# Reading the Surface Between a Nanobody and McrB

The patch of McrB that this nanobody covers is a mixture. Greasy leucine and isoleucine side chains sit close to acidic ones, an arginine lies nearby, and glycines in the loops leave stretches of backbone exposed. A binder has to satisfy both characters at once: oily contact in some places, matched charge in others.

The target is the mitomycin resistance protein McrB, from bacteria. Its partner is a nanobody, a single antibody domain that binds mainly through three loops, CDR1, CDR2 and CDR3. Structures and binding outcomes alike were computed from predicted interfaces, and none of them has been measured, so whether any of these designs really binds is unknown.

Target, McrB: MKKAAIAAQALHLQQIPNIGPAMVKDFHLLGIRQCTDLIGENPYALYERLCELTATRHDPCVIDTFISAVRFMEGAPARPWWHYTEERKKTLSLRGK

Starting nanobody: QVQLQESGGGLVQAGGSLRLSCAASGTSFSFTKMGWYRQAPGKEREFVAAIVRNGRIVYADSVKGRFTISRDNAKNTVYLQMNSLKPEDTAVYYCAVRVTSPRGLALEKYWGQGTQVTVSS

Predicted structure:
Amino acid sequence: MKKAAIAAQALHLQQIPNIGPAMVKDFHLLGIRQCTDLIGENPYALYERLCELTATRHDPCVIDTFISAVRFMEGAPARPWWHYTEERKKTLSLRGK
Amino acid sequence: QVQLQESGGGLVQAGGSLRLSCAASGTSFSFTKMGWYRQAPGKEREFVAAIVRNGRIVYADSVKGRFTISRDNAKNTVYLQMNSLKPEDTAVYYCAVRVTSPRGLALEKYWGQGTQVTVSS
Repeated sequence: MKKAAIAAQALHLQQIPNIGPAMVKDFHLLGIRQCTDLIGENPYALYERLCELTATRHDPCVIDTFISAVRFMEGAPARPWWHYTEERKKTLSLRGK
Repeated sequence: QVQLQESGGGLVQAGGSLRLSCAASGTSFSFTKMGWYRQAPGKEREFVAAIVRNGRIVYADSVKGRFTISRDNAKNTVYLQMNSLKPEDTAVYYCAVRVTSPRGLALEKYWGQGTQVTVSS
């Protein structure tokens, strides 16, 4: 799948950097059907809801991928999901997990 | 269910202003965000502006500095003040909200029926 370089070029969810077919299915469960639905979403809330809907505790890197997708649609440059790993770890530590 | 009613659209000359309103009603969960989208003839619906529950505001680049989103929580109403209007702002403007379940998770997006904004040169 050809990835979008900027948010304006993303016409389909799978064009968002780091987003593959499995993540698109997860987005659909979360009520995210078009790219602009990601604008303003809380990646941590999306993760917790996904875990609830699937009755599964997903790998924490899923949070990093959600952060990447939301930030990209809000204007951030394309970055690999692991760019956000340290931010996620700090945030979860402050919340007490 | 959430019901959305937009108002404030109309015809205006370039350089003019309009203020859109969107009143939300119904048995409610908390809104996680409220916002505006628009669709011009022959184009896909595009994001204009959103305000999230924590007060964070996001604008499309094409409207930054000209449009202002705000909300009145007591009235469950979101506003879009549109200044320095251009013919390319001509579109149907849609209000949208995203709600959470009682446990604070977002599930559904609700749309208004839209209000026409026409900017003549």

Residues are numbered sequentially along each chain, not by an antibody scheme. In the starting model, the binder's Lys33 (CDR1) bonded to the backbone of the target's Asp37 and Ile39 and paired with Glu41. Phe47, from the framework, lay against Thr36 and Ile39. In CDR2, Val52 touched Gly40, Val58 touched Ile39, and Arg56 formed a salt bridge with Glu74. CDR3 supplied Arg98, Leu105 and Lys109. Each round below changed the baseline, meaning the best design so far.

## CDR3 beside Leu30, Glu41 and Arg49

Round 1 made the substitution L105E in CDR3. The variant scored below the baseline, which stayed as it was. Leu105 had rested against the target's Glu48 and Arg49, and the model could not place Glu105 reliably. The likely reason is that a charged side chain replaced a greasy one, with the acidic Glu48 close by.

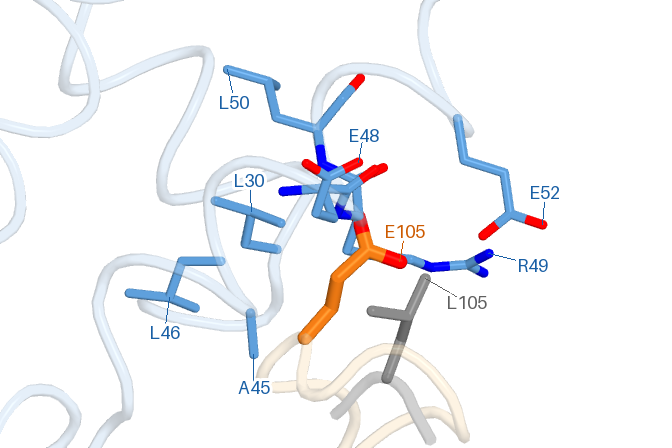
Close-up of L105E laid onto the earlier design's pose, with the old side chain in gray, the new one in orange and target residues including Glu48, Arg49 and Glu52 in blue. Dashes in these pictures mark polar contacts in a single prediction; some don't hold up in repeat predictions, and the text doesn't count them.

Round 2 made R98D, near the start of CDR3. This variant scored above the baseline and was carried forward. On its face that is puzzling: Arg98 had formed a salt bridge with the target's Glu41 and a hydrogen bond to the backbone of Leu30, whereas Asp98 sat near Asp37, a like charge. But the whole pose shifted. Leu105 moved off Glu48 and onto Glu52 and Leu53, and Leu107 gained a backbone-to-backbone hydrogen bond with Leu30, while Lys33 lost its salt bridge with Glu41. The new CDR3 contacts may have outweighed the losses, though the contacts alone do not settle it.

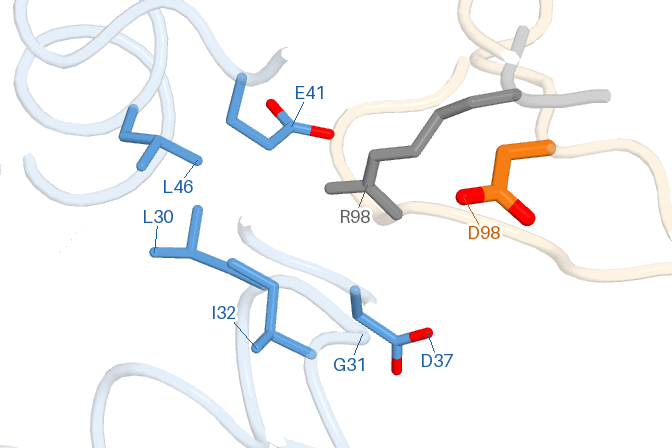
Close-up of R98D, with the target's Leu30, Asp37 and Glu41 among the residues drawn.

Round 3 made A106P, further along the same loop. It was predicted to bind far more weakly, and the baseline was kept. Ala106 had made only slight contact with the target's Leu29, Leu30 and Gly31, so little direct contact was at stake, yet Pro106 had no dependable position in the model. Proline is rigid and has no backbone N–H, which may have disturbed a loop whose neighbors did touch the target.

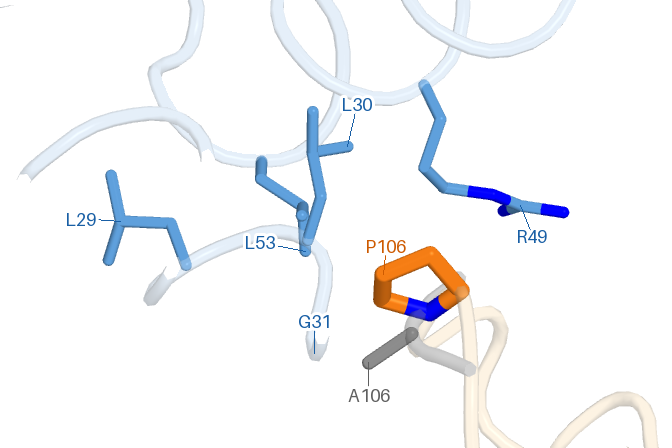
Close-up of A106P, with the target's Leu29, Leu30, Gly31, Arg49 and Leu53.

## Ile39 under CDR2, Leu30 beside CDR3

Round 4 made V58T in CDR2. It scored below the baseline, so Val58 stayed. Both side chains lay against the target's Ile39, and they are similar in size. What differed was polarity: threonine brings a hydroxyl group to an oily neighbor, which probably made the contact less favorable.

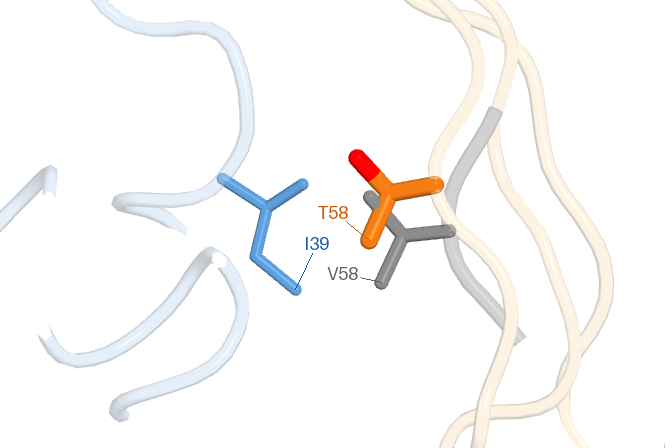
Close-up of V58T, with the target's Ile39.

Round 5 made L107T in CDR3. The variant scored far below the baseline and was set aside. Leu107 had touched the target's Gly31 while its backbone bonded to that of Leu30; with Thr107, the model gave no trustworthy placement for either contact. Threonine is smaller and more polar than leucine, and that loss of greasy bulk is a plausible cause.

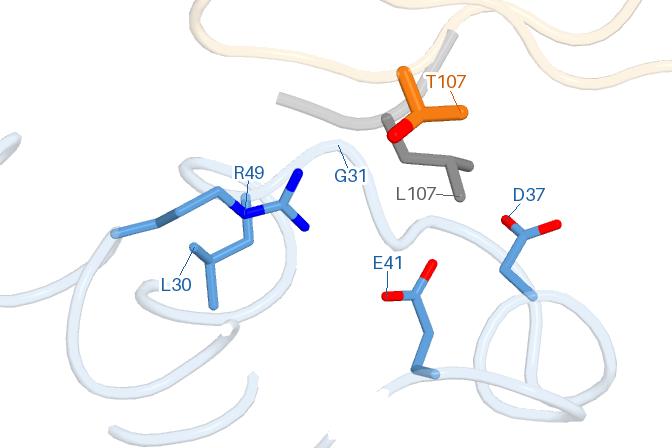
Close-up of L107T, with the target's Leu30, Gly31 and Asp37 among the residues drawn.

Round 6 returned to CDR2 with V58F. It was predicted to bind far more tightly and became the new baseline. Val58 had reached only the target's Ile39, while Phe58 touched Ile39, Gly40 and Glu74. Elsewhere, the framework's Tyr37 came to rest against Thr36, and Val52 let go of Gly40. The larger, greasy ring probably helped by covering more of the surface.

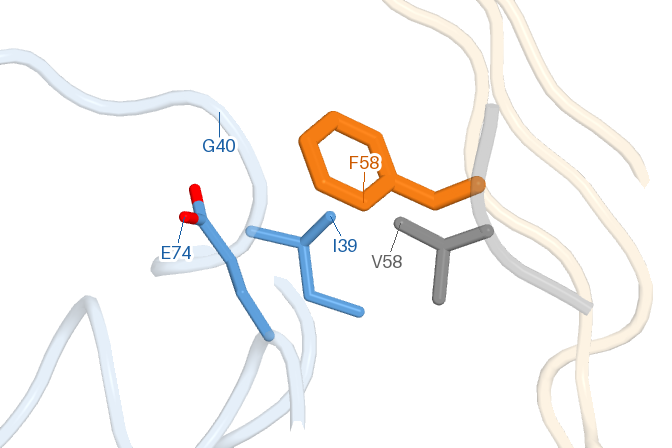
Close-up of V58F, with the target's Ile39, Gly40 and Glu74.

## Asp37 and Leu53 around CDR3

Round 7 made K109T, toward the end of CDR3. It scored far below the baseline, and Lys109 was retained. The lysine had formed a salt bridge with the target's Asp37, while Thr109 made only glancing contact there. Tyr37 also lost its hydrogen bond to Gln34, although Leu107 gained contact with Asp37. The simplest reading is that an uncharged side chain could not replace the lysine's positive charge.

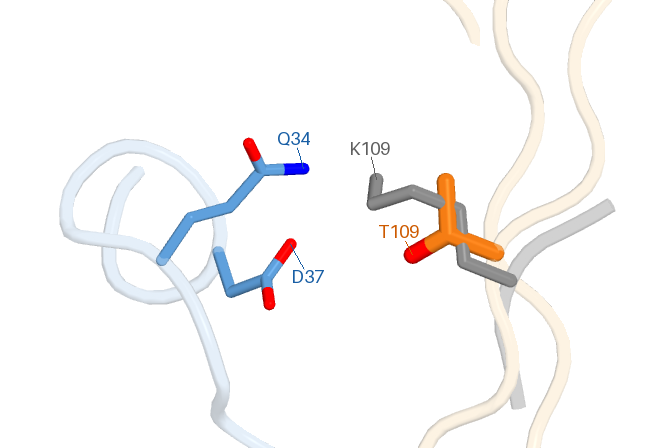
Close-up of K109T, with the target's Gln34 and Asp37.

Round 8 combined G104E + L105Y + K109W, all in CDR3. Together they were predicted to bind far more weakly, and none was carried forward. Before the change, Gly104 lay at the margin near the target's Arg49, Leu105 rested on Arg49, Glu52 and Leu53, and Lys109 paired with Asp37. Afterward, none of the three new residues could be placed with confidence. Losing the lysine's charge was probably costly, as in the previous round, but this round could not divide the damage among its substitutions.

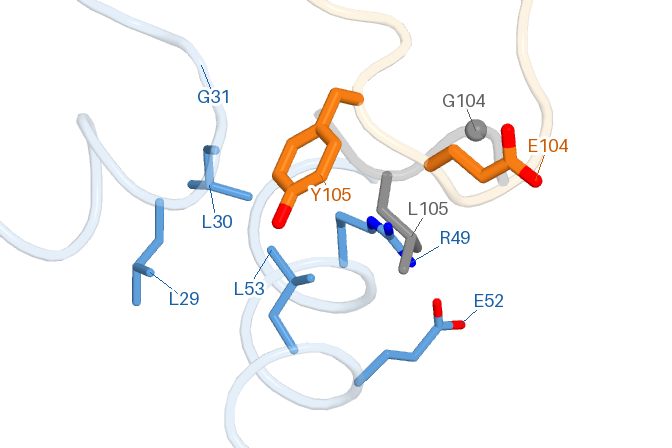
Close-up of L105Y and G104E, with the target's Arg49, Glu52 and Leu53 among the residues drawn.

Round 9 made A106I. It scored above the baseline and was carried forward. Ala106 had only skimmed the target's Leu29, Leu30 and Gly31, whereas Ile106 rested against Leu53. A larger greasy side chain meeting a leucine is a reasonable explanation for the gain.

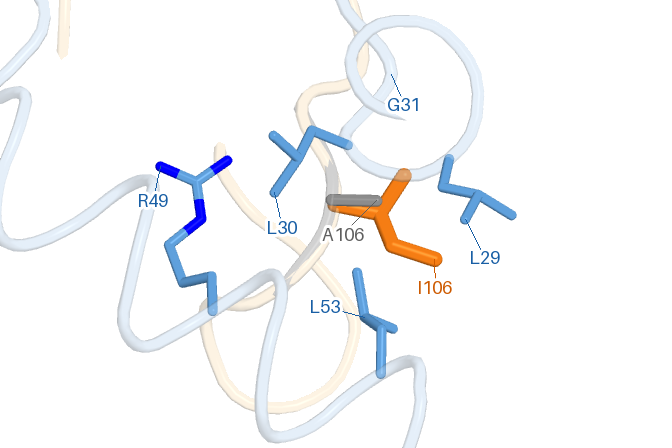
Close-up of A106I, with the target's Leu29, Leu30, Gly31, Arg49 and Leu53.

## Position 105 on Arg49, Glu52 and Leu53

Round 10 made L105Y on its own. It scored far below the baseline, and Leu105 stayed. The backbone hydrogen bond from position 105 to the target's Arg49 survived, as did side-chain contact with Glu52 and Leu53; only the side chain's contact with Arg49 was lost. Tyrosine's larger, more polar side chain may have suited the site poorly, but the listed contacts do not explain so large a drop.

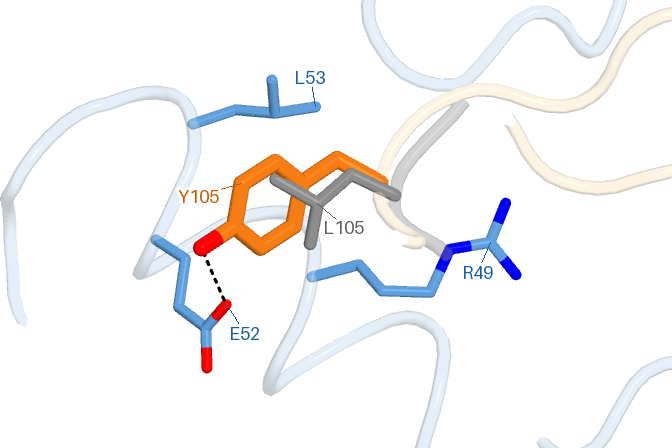
Close-up of L105Y, with the target's Arg49, Glu52 and Leu53.

Round 11 made L105S at the same position. The variant was predicted to bind more weakly, so the baseline held. Ser105 kept the backbone bond to Arg49, still touched Arg49 and Leu53, and even added a hydrogen bond to Glu52. That extra bond apparently did not make up for the greasy bulk that leucine had provided.

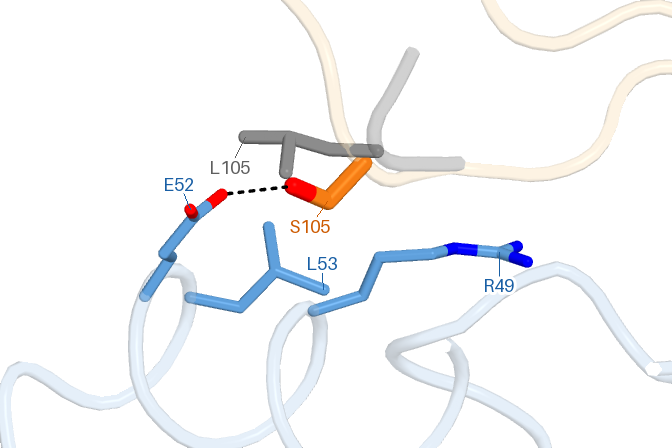
Close-up of L105S, with the target's Arg49, Glu52 and Leu53.

Round 12 combined R56S + F58M in CDR2 with L105V in CDR3. The set scored far below the baseline and was dropped. It removed Arg56's salt bridge with the target's Glu74, Phe58's contact with Ile39 and Glu74, and Leu105's footing on Arg49, Glu52 and Leu53. None of the replacements settled into a reliable position. Loss of the arginine's charge may have contributed, but the three effects could not be separated.

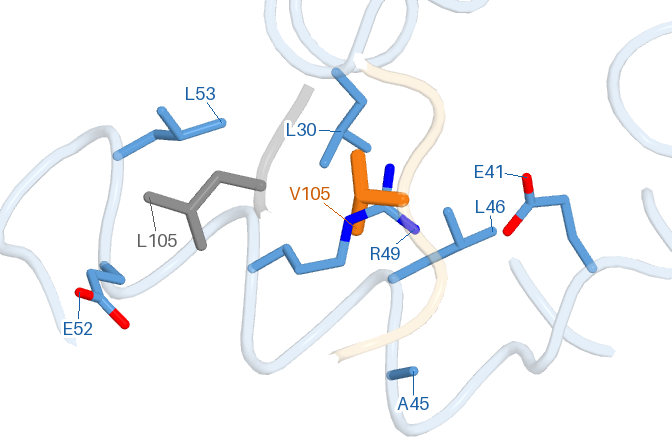
Close-up of L105V laid onto the earlier design's pose, with the target's Arg49, Glu52 and Leu53 among the residues drawn.

## Leu30 and Asp37 along late CDR3

Round 13 made L107S. It was predicted to bind far more weakly, and Leu107 remained in place. As with threonine earlier, the model lost its confident placement of the residue that had touched the target's Gly31 and bonded, backbone to backbone, with Leu30. Serine is also small and polar, so the same inference fits: this position favored greasy bulk.

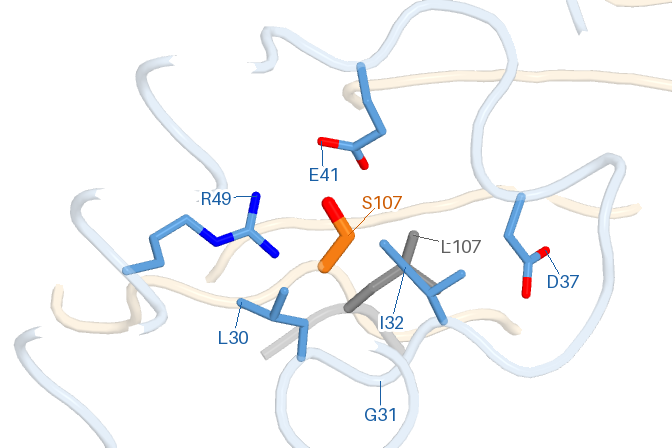
Close-up of L107S laid onto the earlier design's pose, with the target's Leu30, Gly31 and Asp37 among the residues drawn.

Round 14 made K109D. The variant scored far below the baseline, which was left unchanged. A negative side chain had taken the place of the positive one that paired with the target's Asp37, and the model found no firm position for it. Repulsion between like charges is the likely cause.

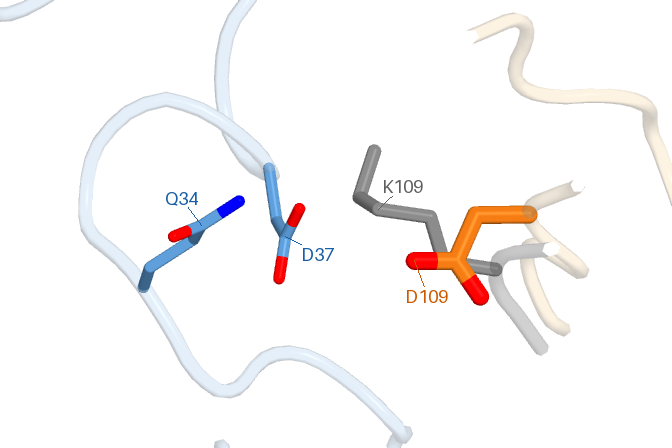
Close-up of K109D, with the target's Gln34 and Asp37.

Round 15 made K109F at the same position. Again the score fell far below the baseline, and Lys109 was kept. Phe109 could not be placed reliably either. An aromatic ring offers bulk but no positive charge for Asp37, which probably explains the loss.

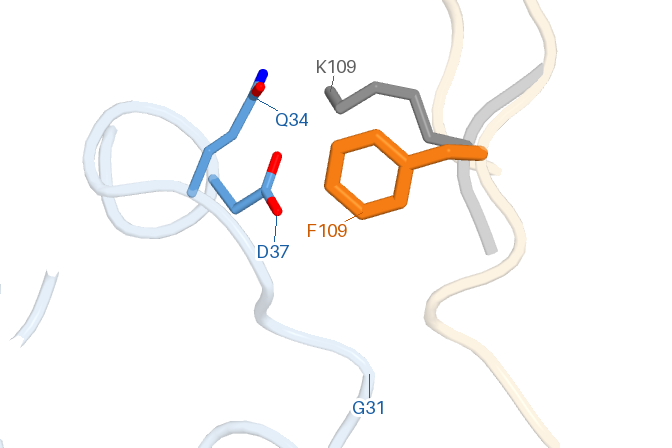
Close-up of K109F laid onto the earlier design's pose, with the target's Gly31, Gln34 and Asp37.

## Around the rim of the three loops

Round 16 combined F31I in CDR1 + N54D in CDR2 + T100L in CDR3. Together they scored above the baseline, and all three were carried forward. Neither position 31 nor position 54 had a steady contact with the target before or after, and position 100 stayed at the fringe of Arg49. The visible gain was elsewhere: the binder's Arg56 came to touch the target's Gly40 and bonded to its backbone. Why that happened is unclear, and the benefit cannot be assigned to any one substitution.

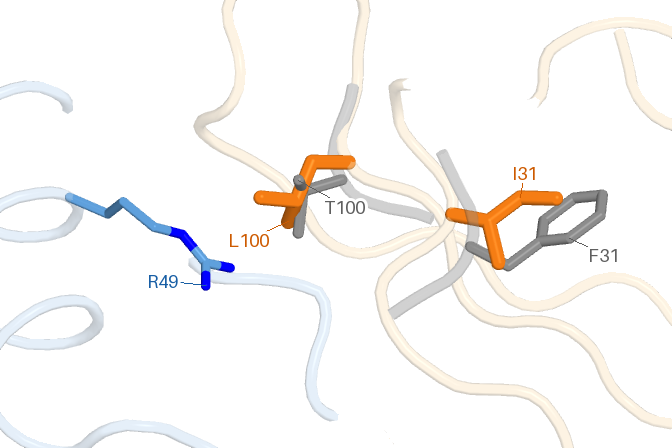
Close-up of T100L and F31I, with the target's Arg49.

## The complete complex

That last variant was the best design overall, predicted to bind far more tightly than the starting nanobody. It carried R98D, V58F, A106I, F31I, N54D and T100L.

Best design: QVQLQESGGGLVQAGGSLRLSCAASGTSFSITKMGWYRQAPGKEREFVAAIVRDGRIFYADSVKGRFTISRDNAKNTVYLQMNSLKPEDTAVYYCAVDVLSPRGLILEKYWGQGTQVTVSS

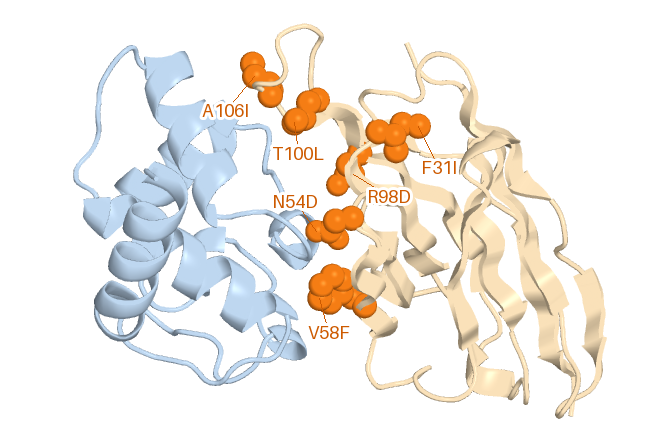
The whole final complex, with the target in pale blue, the binder in pale orange and the side chains that differ from the start shown as orange spheres.

## What this surface wants from a binder

The predictions favored a positive charge at position 109, facing the target's Asp37. Threonine, aspartate and phenylalanine each did far worse there than lysine, so losing that charge, or reversing it, is the first thing to avoid.

Greasy side chains suited much of the rest. Position 107, beside Leu30 and Gly31, favored leucine over threonine or serine. Position 105, on Arg49, Glu52 and Leu53, favored leucine over glutamate, serine or tyrosine; valine was tried only in company, so its own effect is unknown. At position 106, isoleucine improved on alanine by reaching Leu53, while proline was strongly disfavored. At position 58, over Ile39, phenylalanine was better than valine, and valine better than threonine; methionine was never tested alone.

Some lessons remain tentative. Aspartate at position 98 was favored despite lying near the acidic Asp37 and Glu41, perhaps because the pose shifted, so it is no general license for negative charge here. Arg56 looked useful in the models, but it was replaced only alongside other changes. Lys33, Tyr37, Phe47 and Val52 also met the target in the final model, yet were never varied. They are sensible residues to keep, though these rounds did not test what each one needs.